The starting design is a 64-residue helical minibinder, and it has no well-defined seat on its target, a NADase-type glycan-binding domain-containing protein from Streptomyces. All the structures and binding outcomes here come from computer prediction, not from measurement.

Target: MNTAWSAARDHFAKRAQVTPDSAEASRSFDGHPPKVLFDKINNSWWGPGVSQSADGKWIEARFKEPTRLLDILITSGISTKASDLSEAALPHRMDAIIITADGKQTTRQITLDQVSGPQQRKFRAQNVVSVRFVIRSAFNVGADKQVSMAEIEFFTRAATSGT

Starting binder: MSPEERERIKAEMRRELRAARRAHPNAPEDGGFKAYIIYKKYRRALGIDDVLRLIKEVYPEVVA

Predicted starting complex, target first:
């Protein structure tokens, strides 16, 4: 039994979202823990609670089991609204540290644009057990602003929808 | 939100859908994923029904 959204999603993409089992961060602004990036229920944002570029601050997502990844979507700032984009510093470059089930580590660079809403990046990896996003630089840095992210979504290949 | 703001947001979404359709006229998987991204961006502001209606209006290939 498919909802209207489930049926529409199957027509939009051959991708299925994968929700991490847990998340942590190097530091979090009070009331804005890293789980909000993956939770979708608490429609809010994460920030490390520091000004400037937040260089070296990180979020780590862990998956319950080894996971195939194809794409990620990253929403910078405090929301998806264009009018909110200026309210926060925004991640510019991040290192994504990927740990696979065999214990190997790889690092990929992610460069984001200063735009509202989800930004898609190809993120192909097999047998992933964790991804740590380390902030390296930011847009819109200011004394009363912190780097913020509203959402991070991981995608794998969608299961066959119609069996 | 005001009716005027709502129409501005709809116009923004239509522009994005048209651009996605131009970029992926014959690639339904890629076009479908782009439409999903646009859906995610606008569903909170416009609601699911209006977003799906706009996608069907502007980029019907991804919902067919």
């Amino acid at each position: 039994m498919n909802t209207a959204w489930s049926a529409a999603r199957d027509h939009f993409a051959k991708r299925a979202q994968v929700t991490p089992d847990s998340a942590e961060a190097s530091r979090s602004f009070d009331g804005h823990p890293p789980k909000v990036l993956f939770d979708k229920i608490n429609n809010s944002w994460w920030g490390p609670g520091v000004s400037q570029s937040a260089d070296g601050k990180w979020i780590e997502a862990r998956f319950k089991e080894p996971t195939r990844l194809l794409d990620i979507l990253i929403t910078s700032g405090i929301s998806t609204k264009a009018s909110d984009l200026s309210e926060a510093a925004l991640p510019h470059r991040m290192d994504a540290i990927i740990i696979t089930a065999d214990g190997k580590q790889t690092t990929r660079q992610i460069t984001l644009d200063q735009v509202s809403g989800p930004q898609q990046r190809k993120f192909r990896a097999q047998n992933v057990v964790s991804v740590r996003f380390v902030i390296r630089s930011a847009f819109n840095v200011g004394a009363d602003k912190q780097v913020s992210m509203a959402e991070i979504e991981f995608f794998t290949r969608a299961a066959t929808s119609g069996t | 939100m005001s009716p005027e703001e709502r129409e501005r947001i709809k116009a923004e979404m239509r522009r994005e859908l048209r651009a996605a359709r131009r970029a992926h006229p014959n690639a339904p998987e890629d076009g479908g994923f782009k439409a999903y991204i646009i859906y995610k961006k606008y569903r909170r502001a416009l609601g699911i029904d209006d977003v799906l209606r706009l996608i069907k209006e502007v980029y019907p290939e991804v919902v067919a």

Each step substitutes one or two binder residues in the incumbent, the best design so far. We begin with I to R at position 37, in the second helix, where the unsettled pose leaves I37 without assignable contacts. What this substitution does, basically, is reduce predicted binding. The variant finds no definite pose either, so there are no contacts to explain the loss, and we keep the starting design.

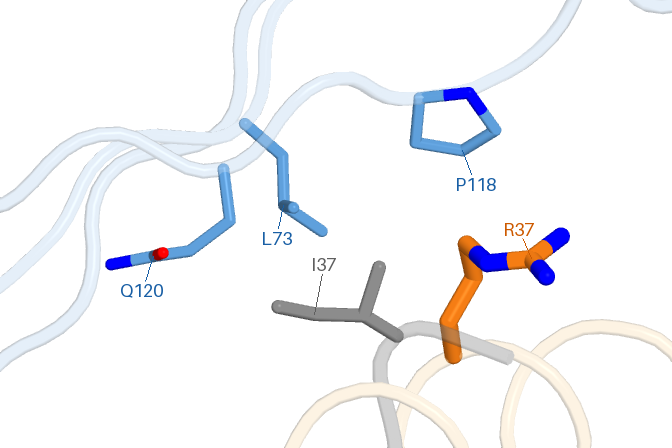
I to R at position 37 near target L73, P118 and Q120, with the old side chain gray, the new one orange and target residues blue. Each close-up shows one of several predicted models, with close polar atoms joined by dashes; the text counts only contacts that most of the models share.

Next is D to E at position 30, in the same helix and likewise without assignable contacts. In this variant, the predicted interaction with the target is strengthened. The binder now settles into a pose, with E30 forming a salt bridge to target R15. The charge is unchanged, so the extra methylene probably gives the carboxylate the reach it needs. This becomes the incumbent.

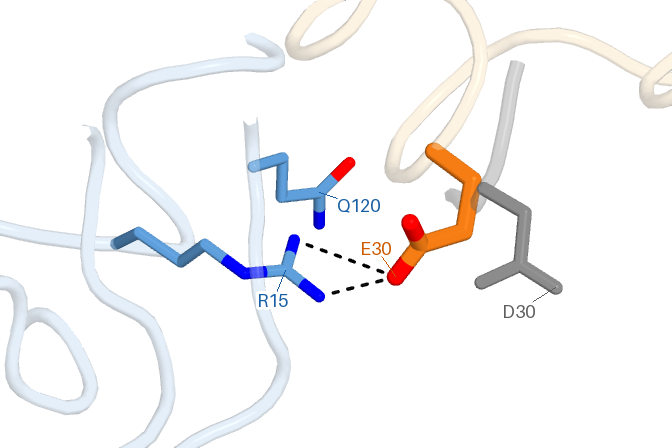
D to E at position 30, with target R15 and Q120.

Then come two substitutions together, A to L at position 27 and Y to I at position 36. A27 is a loop residue with no lasting target contact, while Y36, in the second helix, lies against target W5 and F155. Predicted binding goes down with this pair, and the pose becomes uncertain. Removing a ring from between aromatic neighbours is a plausible cause, but this step cannot separate the two changes.

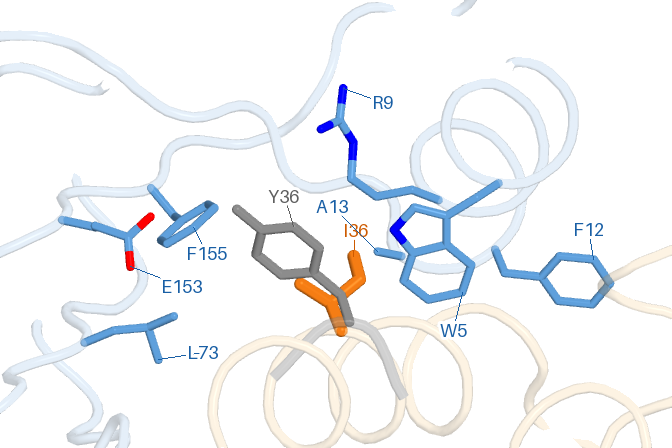
Y to I at position 36, with target residues including W5, L73, E153 and F155.

One turn along the helix we have Y to F at position 39, where the tyrosine rests on target W5. Predicted binding after this substitution is on par with that of the incumbent. F39 rests on the same tryptophan, suggesting that the hydroxyl adds little. A tie leaves the incumbent in place, so Y39 stays.

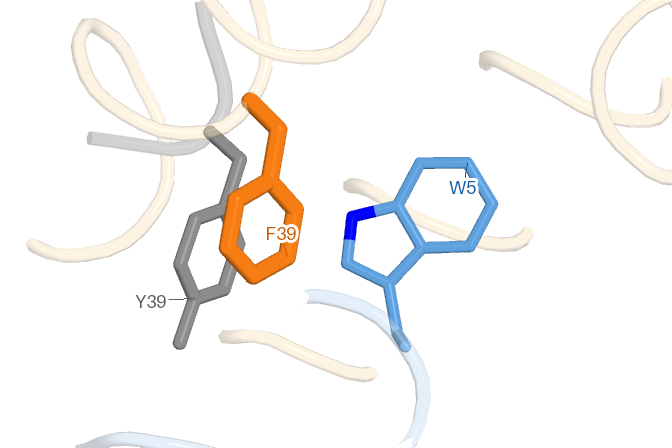
Y to F at position 39, with target W5.

The next step combines E to D at position 29 with Y to L at position 39. The loop residue E29 lies against target K14, and Y39 against target W5. What the pair does is weaken predicted binding. No reliable pose remains. The shorter acid may fall short of the lysine, or leucine may be a poor stand-in for a ring, and we cannot tell which matters.

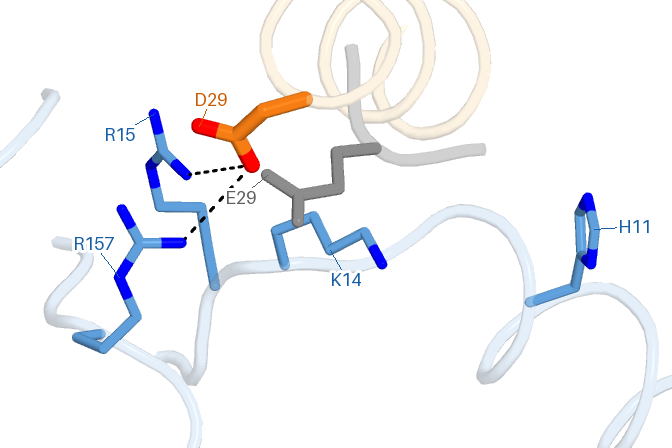
E to D at position 29, with target H11, K14, R15 and R157.

In the third helix we try L to M at position 52, where the leucine contacts target N2 and W5. In this variant, the modelled interaction is preserved. M52 touches target M1 and W5, and binder V63 also picks up W5. One flexible hydrophobic side chain seems about as good as the other here, and the incumbent keeps its leucine.

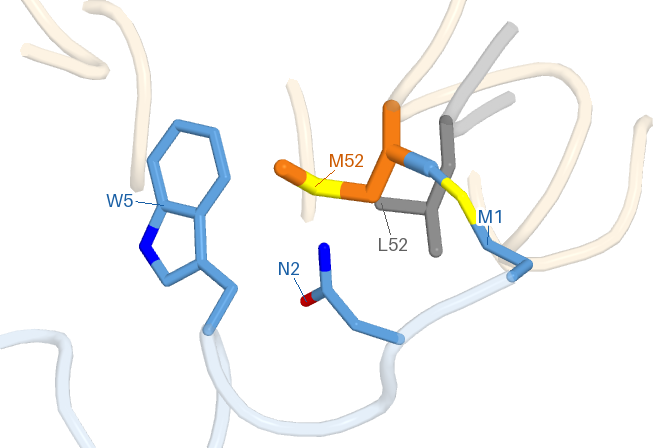
L to M at position 52, with target M1, N2 and W5.

Now E to Q at position 29 comes with K to Y at position 40. Binder E29 touches target K14, while binder K40, in the second helix, lies against target P118 and E153 and makes salt bridges to E151 and E153. Expected binding goes down here, and the pose is no longer dependable. Tyrosine cannot replace a positive charge beside those glutamates, which may be the problem, but position 29 loses its charge at the same time.

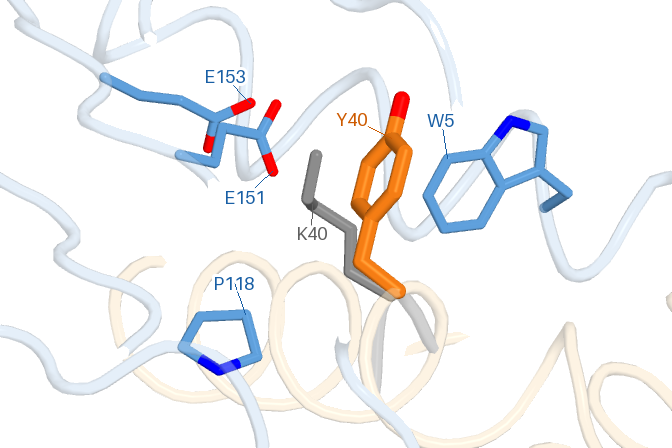
K to Y at position 40, laid onto the earlier design's pose, with target W5, P118, E151 and E153.

We turn to F to Y at position 33, where the second helix sets its phenyl ring among target R15, D71, Q120 and F155. Predicted binding after this substitution is worse than that of the incumbent. The variant has no trustworthy pose. Since only a hydroxyl is added, I suspect the site is snug, or has no well-placed partner for a buried polar group.

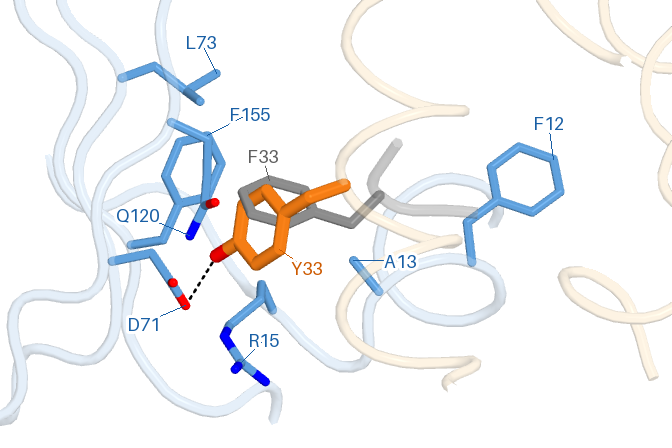
F to Y at position 33, with target residues including R15, D71, L73, Q120 and F155.

Next comes E to W at position 30, replacing the glutamate that pairs with target R15. What this does is lower predicted binding. The pose is again unresolved. Tryptophan can in principle stack on an arginine, but neither it nor the shorter aspartate holds the binder in place, so the position appears to need both charge and reach.

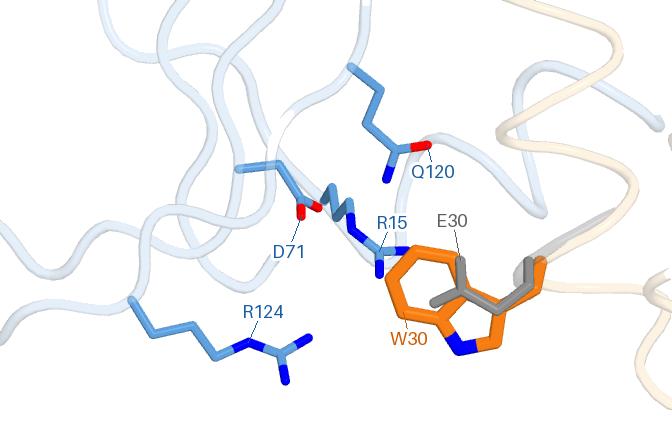
E to W at position 30, laid onto the earlier design's pose, with target R15, D71, Q120 and R124.

Then we have F to D at position 33, the ring that sits among target R15, D71, Q120 and F155. In this variant, the predicted interaction is greatly weakened, and no clear pose survives. Despite the nearby arginine, aspartate probably gives up the ring's packing while bringing a negative charge close to target D71. Together with the tyrosine result, this suggests a site suited to a plain nonpolar ring.

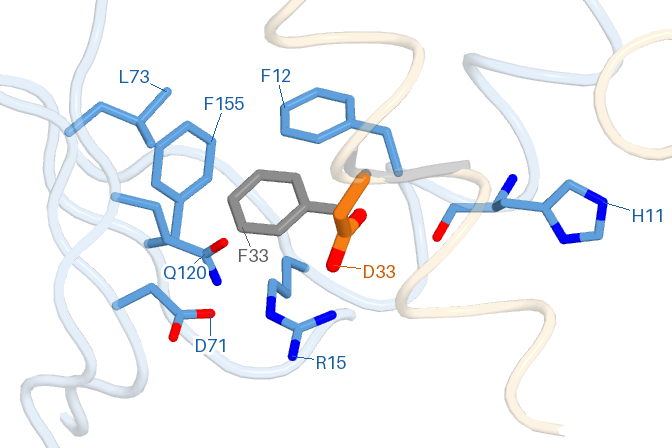
F to D at position 33, laid onto the earlier design's pose, with target residues including R15, D71, L73 and F155.

The following step is Y to Q at position 36, whose ring contacts target W5 and F155. On this substitution, computed binding goes down. The binder loses its defined placement. Glutamine can still make hydrogen bonds, but it probably lacks the broad flat surface that these aromatic neighbours favor.

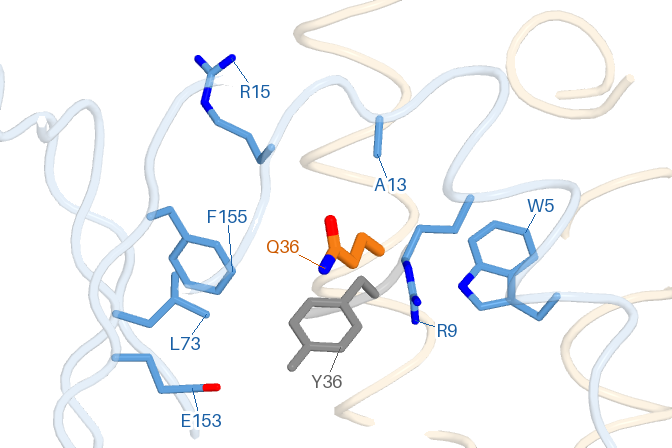
Y to Q at position 36, with target residues including W5, L73, E153 and F155.

Farther along the second helix is R to Q at position 44. The arginine lies against target N42 and hydrogen-bonds to target N43. Predicted binding after this substitution is far better than that of the incumbent. Q44 keeps the contact with N42, adds one with target K81, and hydrogen-bonds to target T80, including its backbone. A shorter, neutral amide seems to fit these loops well, and it avoids putting a positive charge near K81. We carry Q44 forward.

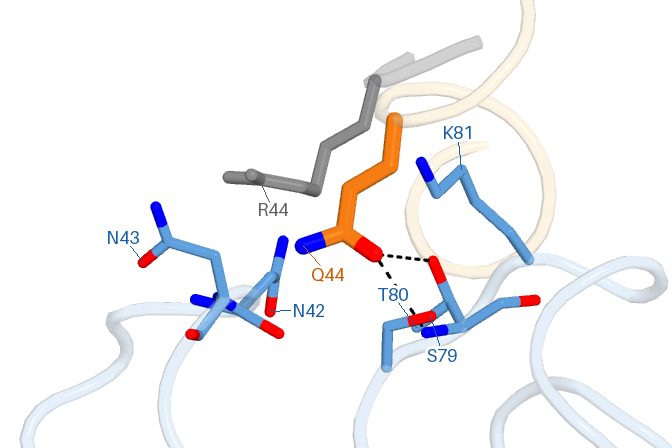
R to Q at position 44, with target N42, N43, S79, T80 and K81.

On this new incumbent we make Y to I at position 36 by itself. The tyrosine now contacts target W5, F12, L73, E153 and F155, and hydrogen-bonds to E153. What isoleucine does is reduce predicted binding. I36 touches only target W5 and R9, and the surrounding interface shifts. Binder P28 meets target F12, and binder K40 leans on target L73 and E153 but loses its salt bridge to E151, while Q44 leaves target N42. As glutamine also fared worse here, the likely requirement is a large ring, with its hydroxyl perhaps helping.

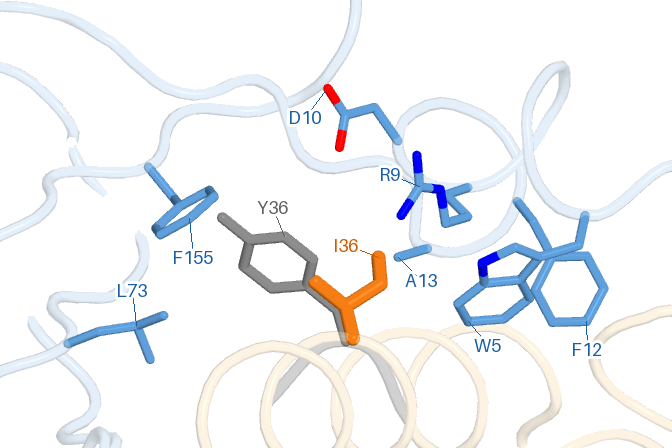
Y to I at position 36, with target residues including W5, R9, F12, L73 and F155.

In the loop before the second helix we try P to Q at position 28, a residue with no persistent target contact. In this variant, the predicted interaction is strengthened. Q28 only grazes target A13, and binder E29 loses its contact with target K14, so the contacts do not account for the gain. Removing proline may let the loop relax, though that is a guess. Q28 joins the incumbent.

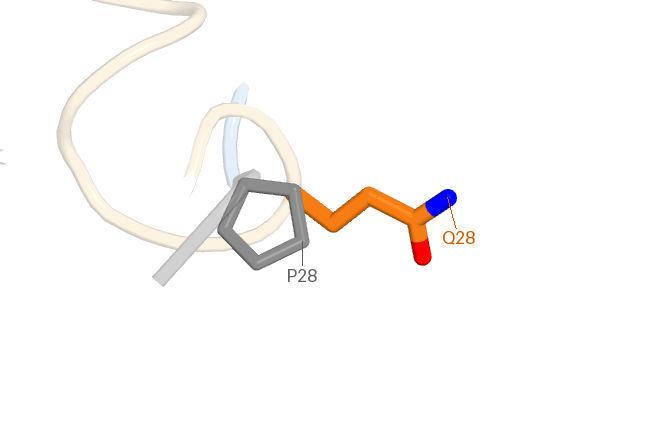
P to Q at position 28, with no target residue close enough to draw.

Next is I to L at position 38, a second-helix residue that does not consistently touch the target. With this substitution, predicted binding stays put. L38 makes no steady contact either, and although binder Q44 loses its hydrogen bond to the backbone of target T80, there is no evident cost. A conservative swap off the interface seems to be tolerated, and I38 stays.

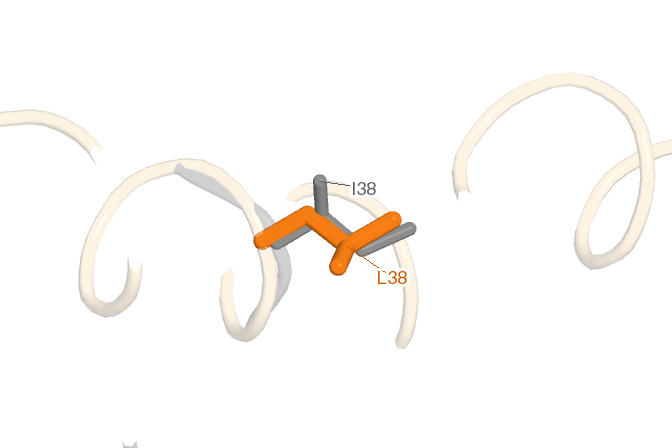
I to L at position 38, with no target residue close enough to draw.

We then pair K to H at position 41 with A to L at position 64. Binder K41, in the second helix, touches target G117, while A64, at the chain's end, has no regular contact. Predicted binding after these substitutions is better than that of the incumbent. H41 lies along target S116, G117 and P118 and hydrogen-bonds to S116, backbone included, while its own backbone bonds to target T80. L64 remains free of steady contacts, and binder V62 lets go of target W5. A compact polar ring fitting against this loop is the likelier explanation, but neither change is tested alone. Both are carried forward.

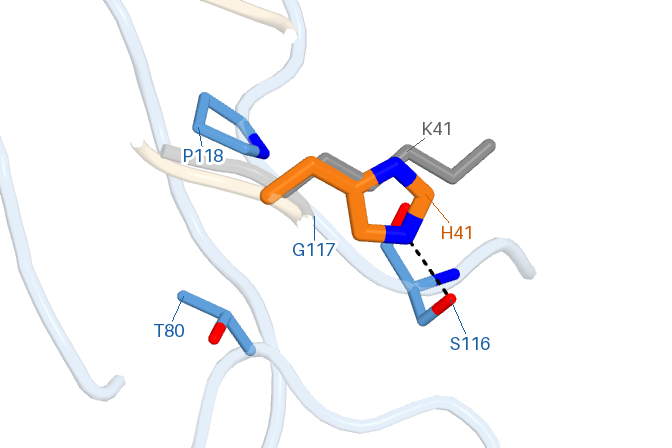
K to H at position 41, with target T80, S116, G117 and P118.

Now we take Q to Y at position 44, where the glutamine contacts target N42 and K81 and hydrogen-bonds to T80. What this substitution does is weaken predicted binding. Y44 retains only the N42 contact. Binder R43 also loses its hydrogen bond to target N42, and binder A45 comes away from target K81. Like arginine, tyrosine seems too large to make glutamine's bonds to T80, and the incumbent keeps Q44.

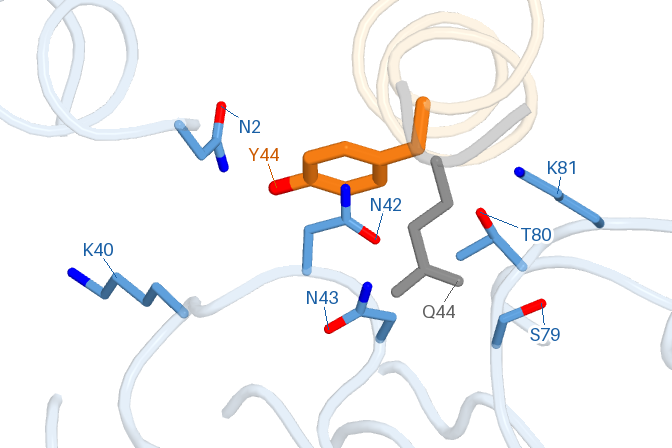
Q to Y at position 44, with target residues including N42, N43, S79, T80 and K81.

The best design overall therefore carries Q28, E30, H41, Q44 and L64. It has a confidently modelled interface and is predicted to bind far better than the starting design.

Final binder: MSPEERERIKAEMRRELRAARRAHPNAQEEGGFKAYIIYKHYRQALGIDDVLRLIKEVYPEVVL

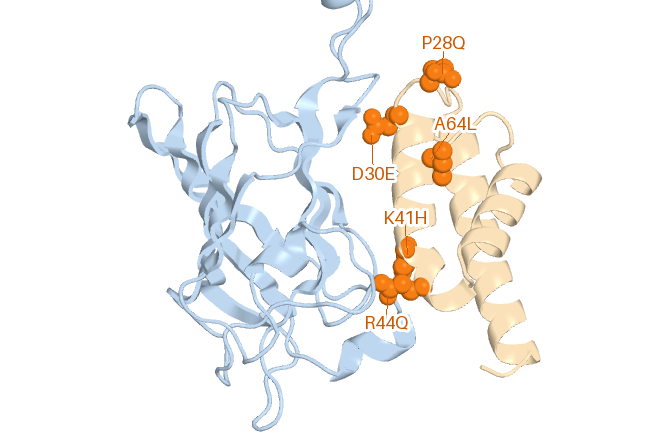
The whole final complex, with the target pale blue, the binder pale orange and the side chains that differ from the start as orange spheres.

For this target, the predictions favor one helix laid across the strands and their neighbouring loops. At one end they favor a long acidic side chain at binder position 30, reaching target R15. In the middle, binder F33 supplies a nonpolar ring against target R15, D71, L73, Q120 and F155, and binder Y36 packs against target L73, E153 and F155 while hydrogen-bonding to Q17 and E153. Binder I37 covers target L73, P118 and Q120, and binder K34 hydrogen-bonds to Q120. Binder K40 provides a positive charge for target E151 and E153, though its contribution is never isolated.

At the other end, the predictions favor moderately sized hydrogen-bonding side chains: glutamine at binder position 44 for target T80 and, less certainly, histidine at 41 for the target's S116 loop. Binder R43 and A45 support them by contacting target N42 and K81, respectively. Conservative changes at binder positions 38, 39 and 52 make little predicted difference, and glutamine is preferred over proline at 28 for reasons the contacts leave open. The things to avoid, by these predictions, are a short acid or a bulky ring at 30, a hydroxyl or especially a negative charge at 33, loss of the ring at 36, and arginine at 37 or a large side chain at 44.